The target is the N-terminal part of a bifunctional DNA primase/polymerase from Streptomyces.

Target sequence: MNPTLTHTDADLSDLILGPLELGWLRPTGRVPDVLLAWENGALGEVPAGLAWDVVRLPTGVAYETVRRLRTARAPLGPVLATPLGVDFLVTPGSADGWDAPGSARLPDRTLVLLPHPDYFEPRHLGNRSWIVRPATGALTEGPALRDAYALARATAQTTR

Starting minibinder sequence: SNNLTPEQFLAQSTQRVKDVAKFLDMLKSKFGKNAIARKLLKKARKNHKQMQDAVKKFAKKPSQKLSNAYYDAFLQLKINGRRILKQ

Predicted starting complex, target first:
Amino acid sequence: MNPTLTHTDADLSDLILGPLELGWLRPTGRVPDVLLAWENGALGEVPAGLAWDVVRLPTGVAYETVRRLRTARAPLGPVLATPLGVDFLVTPGSADGWDAPGSARLPDRTLVLLPHPDYFEPRHLGNRSWIVRPATGALTEGPALRDAYALARATAQTTR
Amino acid sequence: SNNLTPEQFLAQSTQRVKDVAKFLDMLKSKFGKNAIARKLLKKARKNHKQMQDAVKKFAKKPSQKLSNAYYDAFLQLKINGRRILKQ
Repeated sequence: MNPTLTHTDADLSDLILGPLELGWLRPTGRVPDVLLAWENGALGEVPAGLAWDVVRLPTGVAYETVRRLRTARAPLGPVLATPLGVDFLVTPGSADGWDAPGSARLPDRTLVLLPHPDYFEPRHLGNRSWIVRPATGALTEGPALRDAYALARATAQTTR
Repeated sequence: SNNLTPEQFLAQSTQRVKDVAKFLDMLKSKFGKNAIARKLLKKARKNHKQMQDAVKKFAKKPSQKLSNAYYDAFLQLKINGRRILKQ
């Protein structure tokens, strides 16, 4: 209850604090737990498969994959650099049957460790950094990711 | 290529330090009698000073270490500010 804030006070608050966009996270049912973790400077823990699936690409190809998705104007969801590879949050079910070489769809219920969205490259927490920051509810589509990844792999092979 | 140049960082961070000062003054005015808010406001003013110090040092000798220190302090300020607004 903030009954004492004027319109001008609310505008100043929005200028400094900005909205923390949680549309991508809300369907997981984990927002309170993740916000508490972030307030304590910790990573949020969310099982894959609750609201989005996760495809992990090798770091060496992932940045070109992002570039190709942007060039194609494909919907691009959150993309997270981790010690184990680069995690793409994808539309549920859209990566079913994922078999692209060197990559994997993470099993359902695999815990995904999420830093606060302000930890984007080059800043990191727990060796994790957002390459594409979460914003609204937009997610990457599995088929588009597969196509972009295949092209990125082909580009890497021709330059080696 | 999404990173700010040193000049862009200085312009943006300098303006934000000024705007944060106004924000903290508003928080004191609206929540200054609440004991929990006073404790949080003390932390937020410390965060603000850390931001100011990082920007001042960056202006003399730009580095990623200093811009990171600024952003870390700003994140803590935002956390503390949101906590005050919940009072």

All structures and binding outcomes here are predictions from modelled complexes, not measurements.

The first design makes two substitutions in the binder's first helix, Ala11Glu and Val20Ile. Ala11 has no steady contact with the target, while Val20 rests against target Ile16. Predicted binding is essentially unchanged, so the starting design remains the running best. Glu11 stays clear of the target and Ile20 meets the same Ile16, suggesting that either branched hydrophobic side chain can cover this spot.

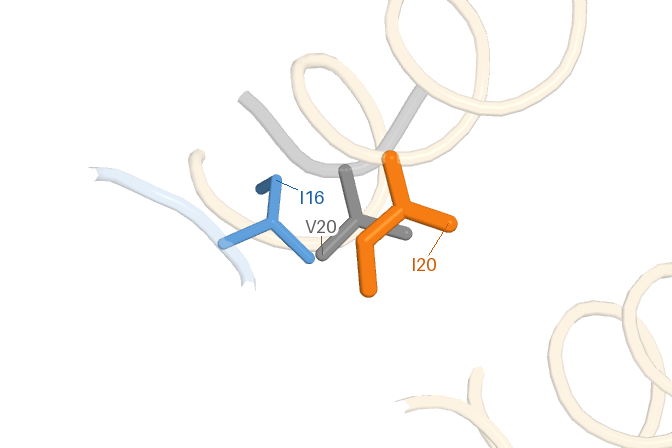
Val20Ile beside target Ile16, with the old side chain in gray, the new one in orange and the target in blue. Here and below, any dashes link polar atoms that lie close in one sampled model; some don't hold up in repeat predictions, and the text doesn't count them.

The next design combines Asn2Glu, in the binder's opening loop, with Lys46Val, in its second helix. Neither original residue engages the target consistently. The modelled interaction gets stronger, and both substitutions enter the running best. The new side chains make no steady contact either, but the third helix changes partners: binder Arg82 gains a salt bridge to target Asp118 and loses a backbone hydrogen bond to target Leu17, while binder Ile79 leaves target Glu39. The benefit may be indirect and cannot be assigned to either substitution.

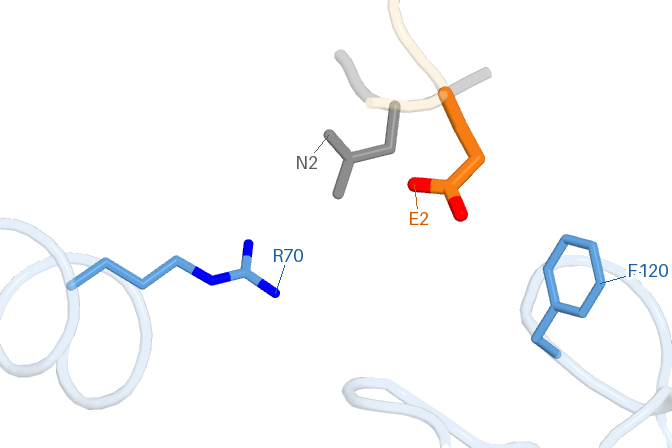
Asn2Glu, shown with target Arg70 and Phe120.

Leu77Gln and Arg82Phe both alter the third helix. Leu77 only grazes target Ile16, whereas Arg82 lies against target Leu17 and His116 and pairs with Asp118. Predicted binding is greatly reduced, and the pair is discarded. The complex cannot be modelled reliably. Losing arginine's charge could be responsible, but so could replacing a leucine that may support the binder's fold.

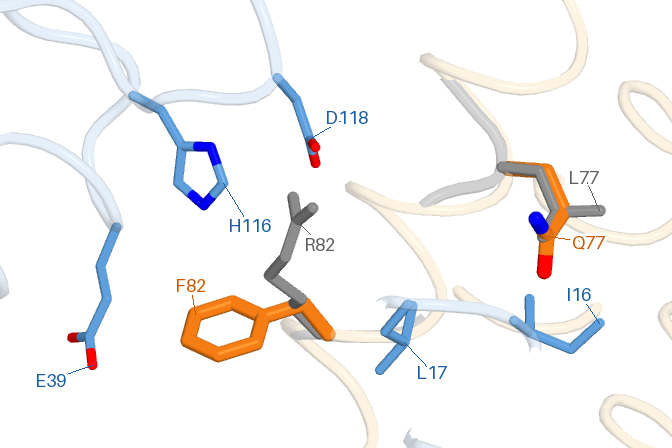
Arg82Phe and Leu77Gln laid onto the earlier pose, with target Ile16, Leu17, Glu39, His116 and Asp118.

Met26Arg replaces a first-helix residue that sits against target Asp9. The modelled interaction becomes much weaker, so Met26 stays. No dependable binding arrangement emerges. Although arginine beside aspartate looks attractive, this position may need a flexible, uncharged side chain that tolerates burial.

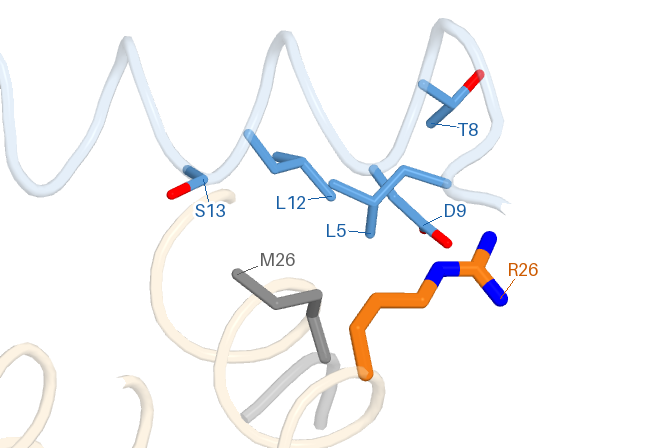
Met26Arg near target Leu5, Thr8, Asp9, Leu12 and Ser13.

In the third helix, Asp72Trp replaces the salt-bridge partner of target Arg123. Predicted binding drops sharply, and the running best stands. The variant's placement is uncertain, but a bulky, neutral indole cannot reproduce the charge pairing, which probably helps position the helix.

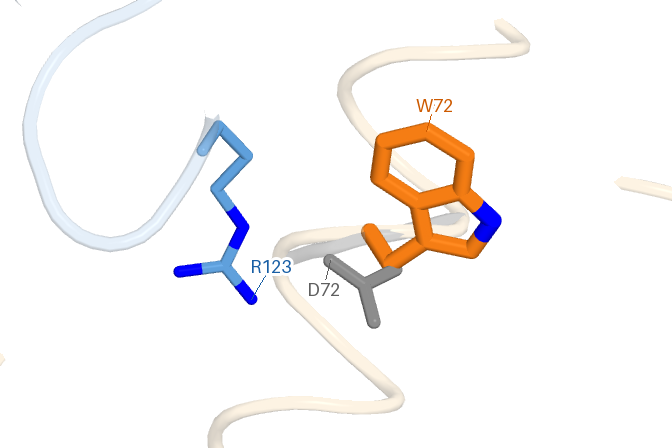
Asp72Trp laid onto the earlier pose beside target Arg123.

Another design pairs Arg82Asn with Lys86Asn near the end of that helix. Arg82 contacts target Leu17, His116 and Asp118, and Lys86 leans on target Glu39. Predicted binding is reduced, and neither substitution is kept. Asn82 merely brushes target Leu17 and Leu20, Asn86 brushes target Leu22 and Arg26, and binder Leu75 slips away from target Asp118 and Arg123. Despite some new contacts elsewhere, short neutral side chains seem a poor exchange for long positive ones near these acidic residues, though their separate effects are unknown.

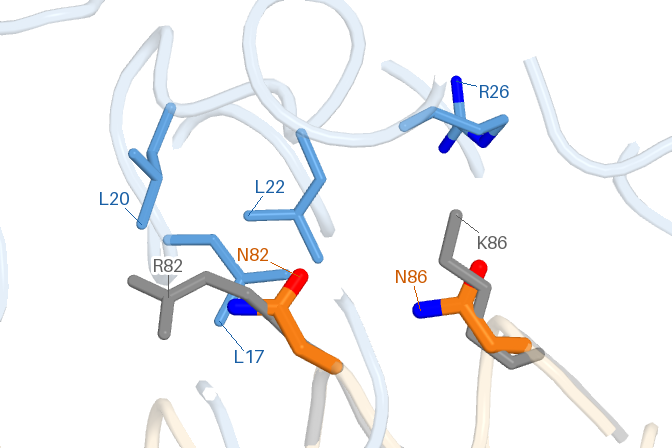
Arg82Asn and Lys86Asn, with the old binder laid onto the new pose, near target Leu17, Leu20, Leu22 and Arg26.

Gln76Tyr changes a third-helix residue with no steady target partner. Predicted binding is improved, making this the running best. Tyr76 lightly touches target Trp38, Glu39, Gly41 and Tyr119. Binder Ile79 returns to target Glu39, binder Leu75 trades target Arg123 for His116, and binder Arg82 leaves His116 and regains its backbone hydrogen bond to target Leu17. The ring probably extends the interface over surface that glutamine leaves unused.

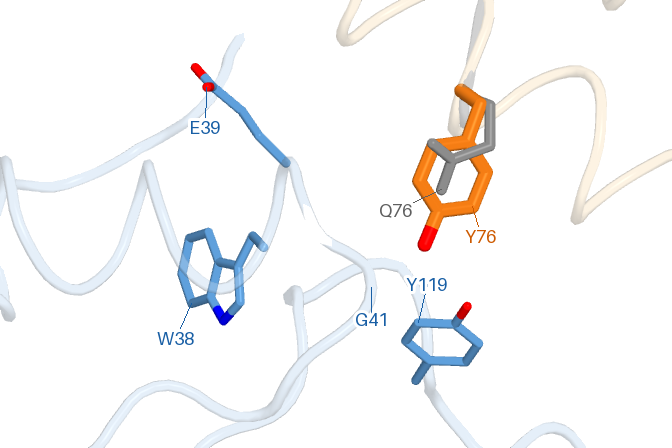
Gln76Tyr, with the old binder laid onto the new pose, near target Trp38, Glu39, Gly41 and Tyr119.

Lys30Gln and Leu75Gln come together. In the first helix, Lys30 touches target Pro3 and forms a salt bridge with Asp9; in the third, Leu75 nestles against target His116, Asp118 and Tyr119. The modelled interaction is far weaker, and both are dropped. No convincing complex is found. Removing a charge pair or making a packing residue polar could each account for this.

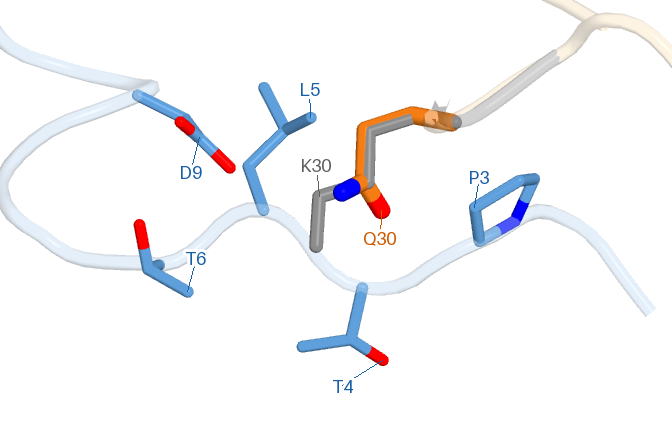
Lys30Gln laid onto the earlier pose, with target Pro3, Thr4, Leu5, Thr6 and Asp9.

The following design carries Phe58His in the second helix and Ser67Arg in the third, where neither old residue has a steady target contact. Predicted binding improves, and the running best takes both. His58 and Arg67 also stay off the target, so contacts do not explain the gain. An effect on the binder's own structure is possible.

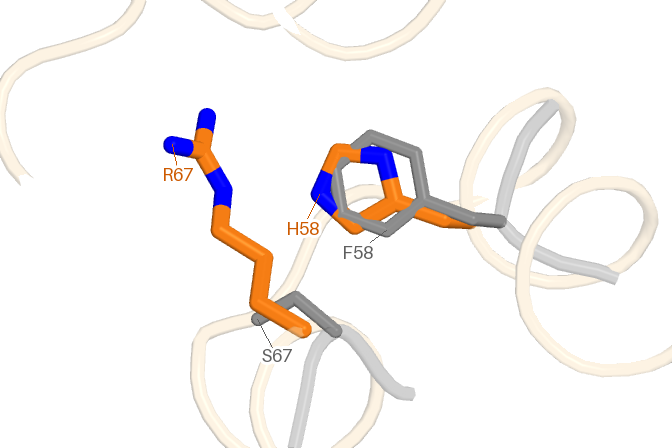
Phe58His and Ser67Arg, with no target residue close enough to draw.

Glu7Lys reverses a first-helix charge that has no regular partner on the target. The modelled interaction is about as strong as before, and Glu7 is retained. Lys7 finds no partner either, so charge here appears to matter little.

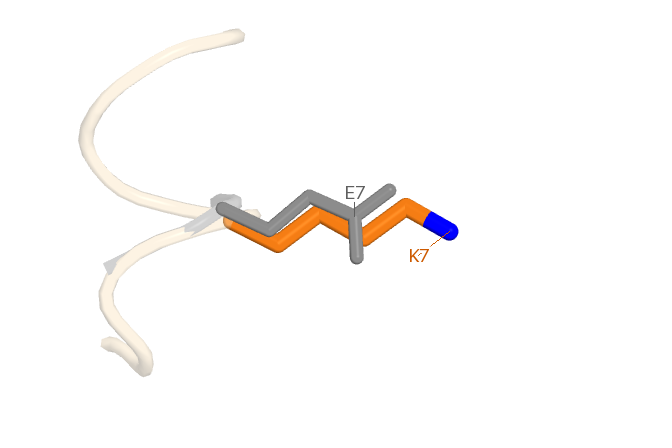
Glu7Lys, with no target residue close enough to draw.

Ile79Ala shortens a third-helix side chain that rests on target Glu39. Predicted binding is greatly reduced, leaving the running best in place. Ala79 makes no steady contact, and losses spread along the helix: binder Gln64, Asn68 and Leu75 part from target Pro122, Arg123 and His116, respectively. Binder Arg82 picks up target His116 and Asp118, evidently without compensating. Isoleucine's bulk probably helps seat the whole helix.

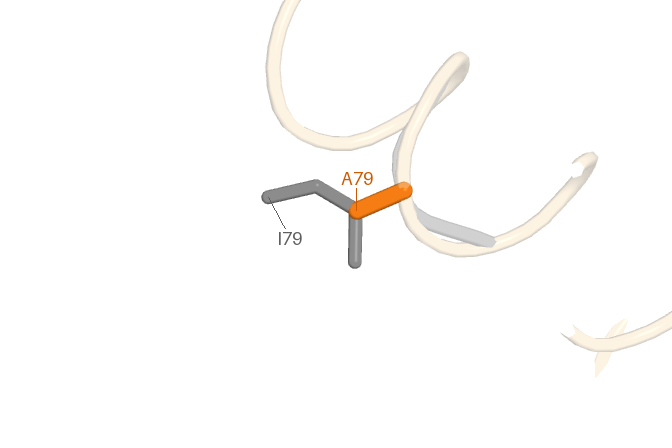
Ile79Ala, with the old binder laid onto the new pose and no target residue close enough to draw.

One helical turn along, Arg83Tyr replaces a residue that both lies against target Glu39 and forms a salt bridge with it. The modelled interaction weakens greatly, so Arg83 is kept. The variant has no trustworthy placement. A rigid, neutral ring is probably a poor match for the glutamate that a flexible, positive arginine can reach.

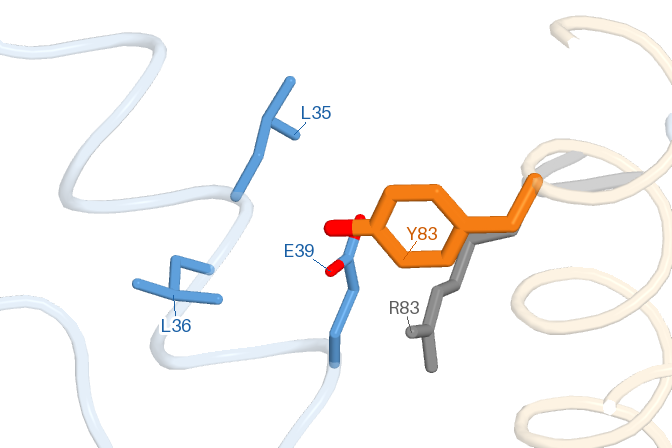
Arg83Tyr laid onto the earlier pose, with target Leu35, Leu36 and Glu39.

Glu2Ser and Phe23Tyr are tried together. In the running best, Glu2 now touches target Phe120 and Pro122, while Phe23, in the first helix, covers target Leu12, Ser13, Ile16 and Leu17. Predicted binding is about the same, and neither is adopted. Of the two loop contacts, Ser2 keeps only target Pro122. Tyr23 preserves the ring's packing and adds a hydrogen bond to target Ser13. That bond may just repay the cost of taking a hydroxyl out of water, or the two substitutions may offset each other.

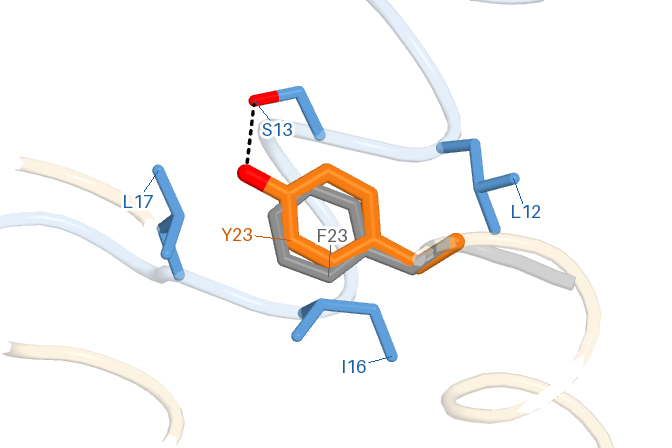
Phe23Tyr against target Leu12, Ser13, Ile16 and Leu17.

Phe23Val and Met26Glu alter the residues covering that same hydrophobic patch and target Asp9, respectively. Predicted binding falls steeply, and the running best is unaltered. The models give no reliable arrangement. Valine is probably too small to span the patch, and glutamate may repel target Asp9. Either could suffice, although the result fits the earlier suggestion that binder position 26 tolerates charge poorly.

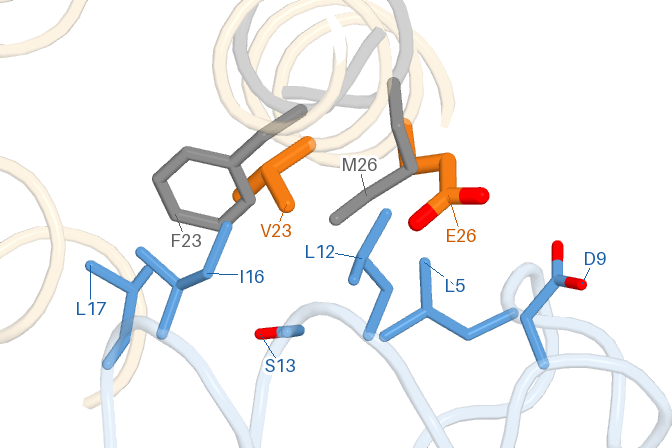
Phe23Val and Met26Glu, with target Leu5, Asp9, Leu12, Ser13, Ile16 and Leu17.

Asn68Phe replaces a third-helix residue lying against target Arg123. The modelled interaction gets much weaker, and Asn68 stays. With the complex poorly defined, the cause is uncertain. As with Asp72Trp, a large ring may crowd a site better suited to small polar groups.

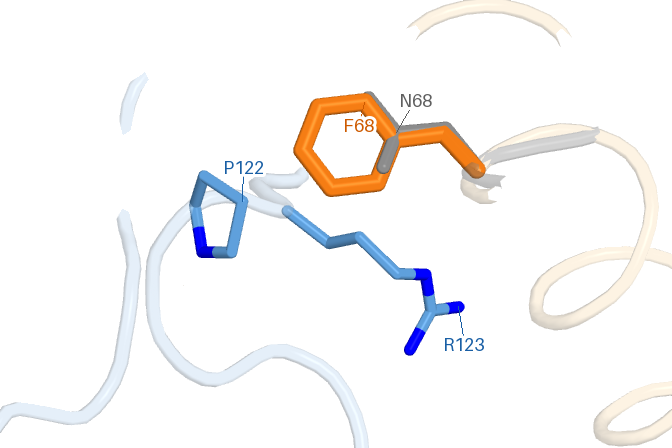
Asn68Phe laid onto the earlier pose, with target Pro122 and Arg123.

Tyr76Phe removes the hydroxyl from the third-helix ring that now sits on target Gly41. Predicted binding is improved, and this design becomes the running best. Phe76 keeps the same contact. Glycine has no side chain, so a flat ring can approach its backbone closely, and the hydroxyl may carry a desolvation cost with no hydrogen bond in return.

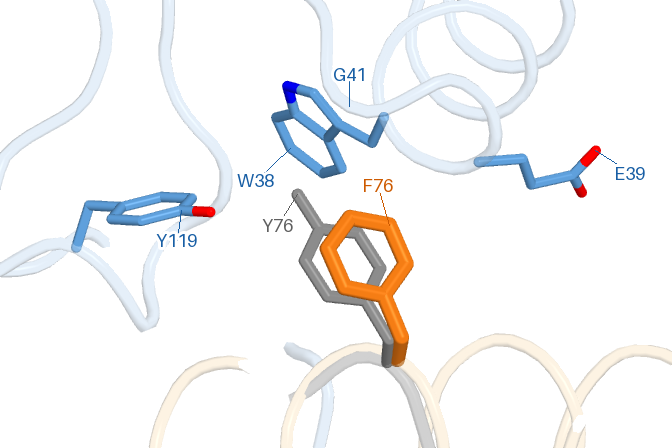
Tyr76Phe near target Trp38, Glu39, Gly41 and Tyr119.

That design is the best overall. It carries Asn2Glu, Lys46Val, Phe58His, Ser67Arg and Gln76Phe, has a confidently modelled interface, and shows greatly improved predicted binding over the start.

Final sequence: SENLTPEQFLAQSTQRVKDVAKFLDMLKSKFGKNAIARKLLKKARVNHKQMQDAVKKHAKKPSQKLRNAYYDAFLFLKINGRRILKQ

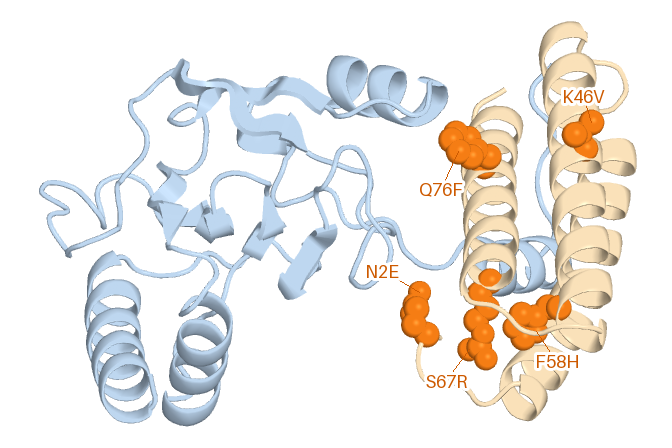
The final complex, with the target in pale blue, the binder in pale orange and side chains that differ from the start as orange spheres.

The predictions favor a binder whose first and third helices cover the target's hydrophobic patch and meet the charges around it. Over target Leu12, Ile16 and Leu17, they favor an aromatic ring at binder position 23, with valine or isoleucine at 20 and support from binder Phe74. Near target Asp9, the preferred combination is uncharged Met26 and positive Lys30 on the binder.

Along the binder's third helix, the models favor small, polar Asn68 and acidic Asp72 facing target Arg123, Leu75 against target His116, Asp118 and Tyr119, and phenylalanine at 76 over target Gly41. Bulky Ile79 and long, positive Arg83 suit target Glu39. Binder Lys78 pairs with target Asp118, and binder Arg82 hydrogen-bonds to the backbone of target Leu17 and Gly18. The evidence for binder positions 23, 30, 75 and 82 comes from paired substitutions, and 74 and 78 are untested.

The predictions argue against adding charge at binder position 26, shrinking 79, or placing large rings at 68, 72 or 83. They favor preserving the established packing and charge pairs while adding aromatic contact at binder position 76.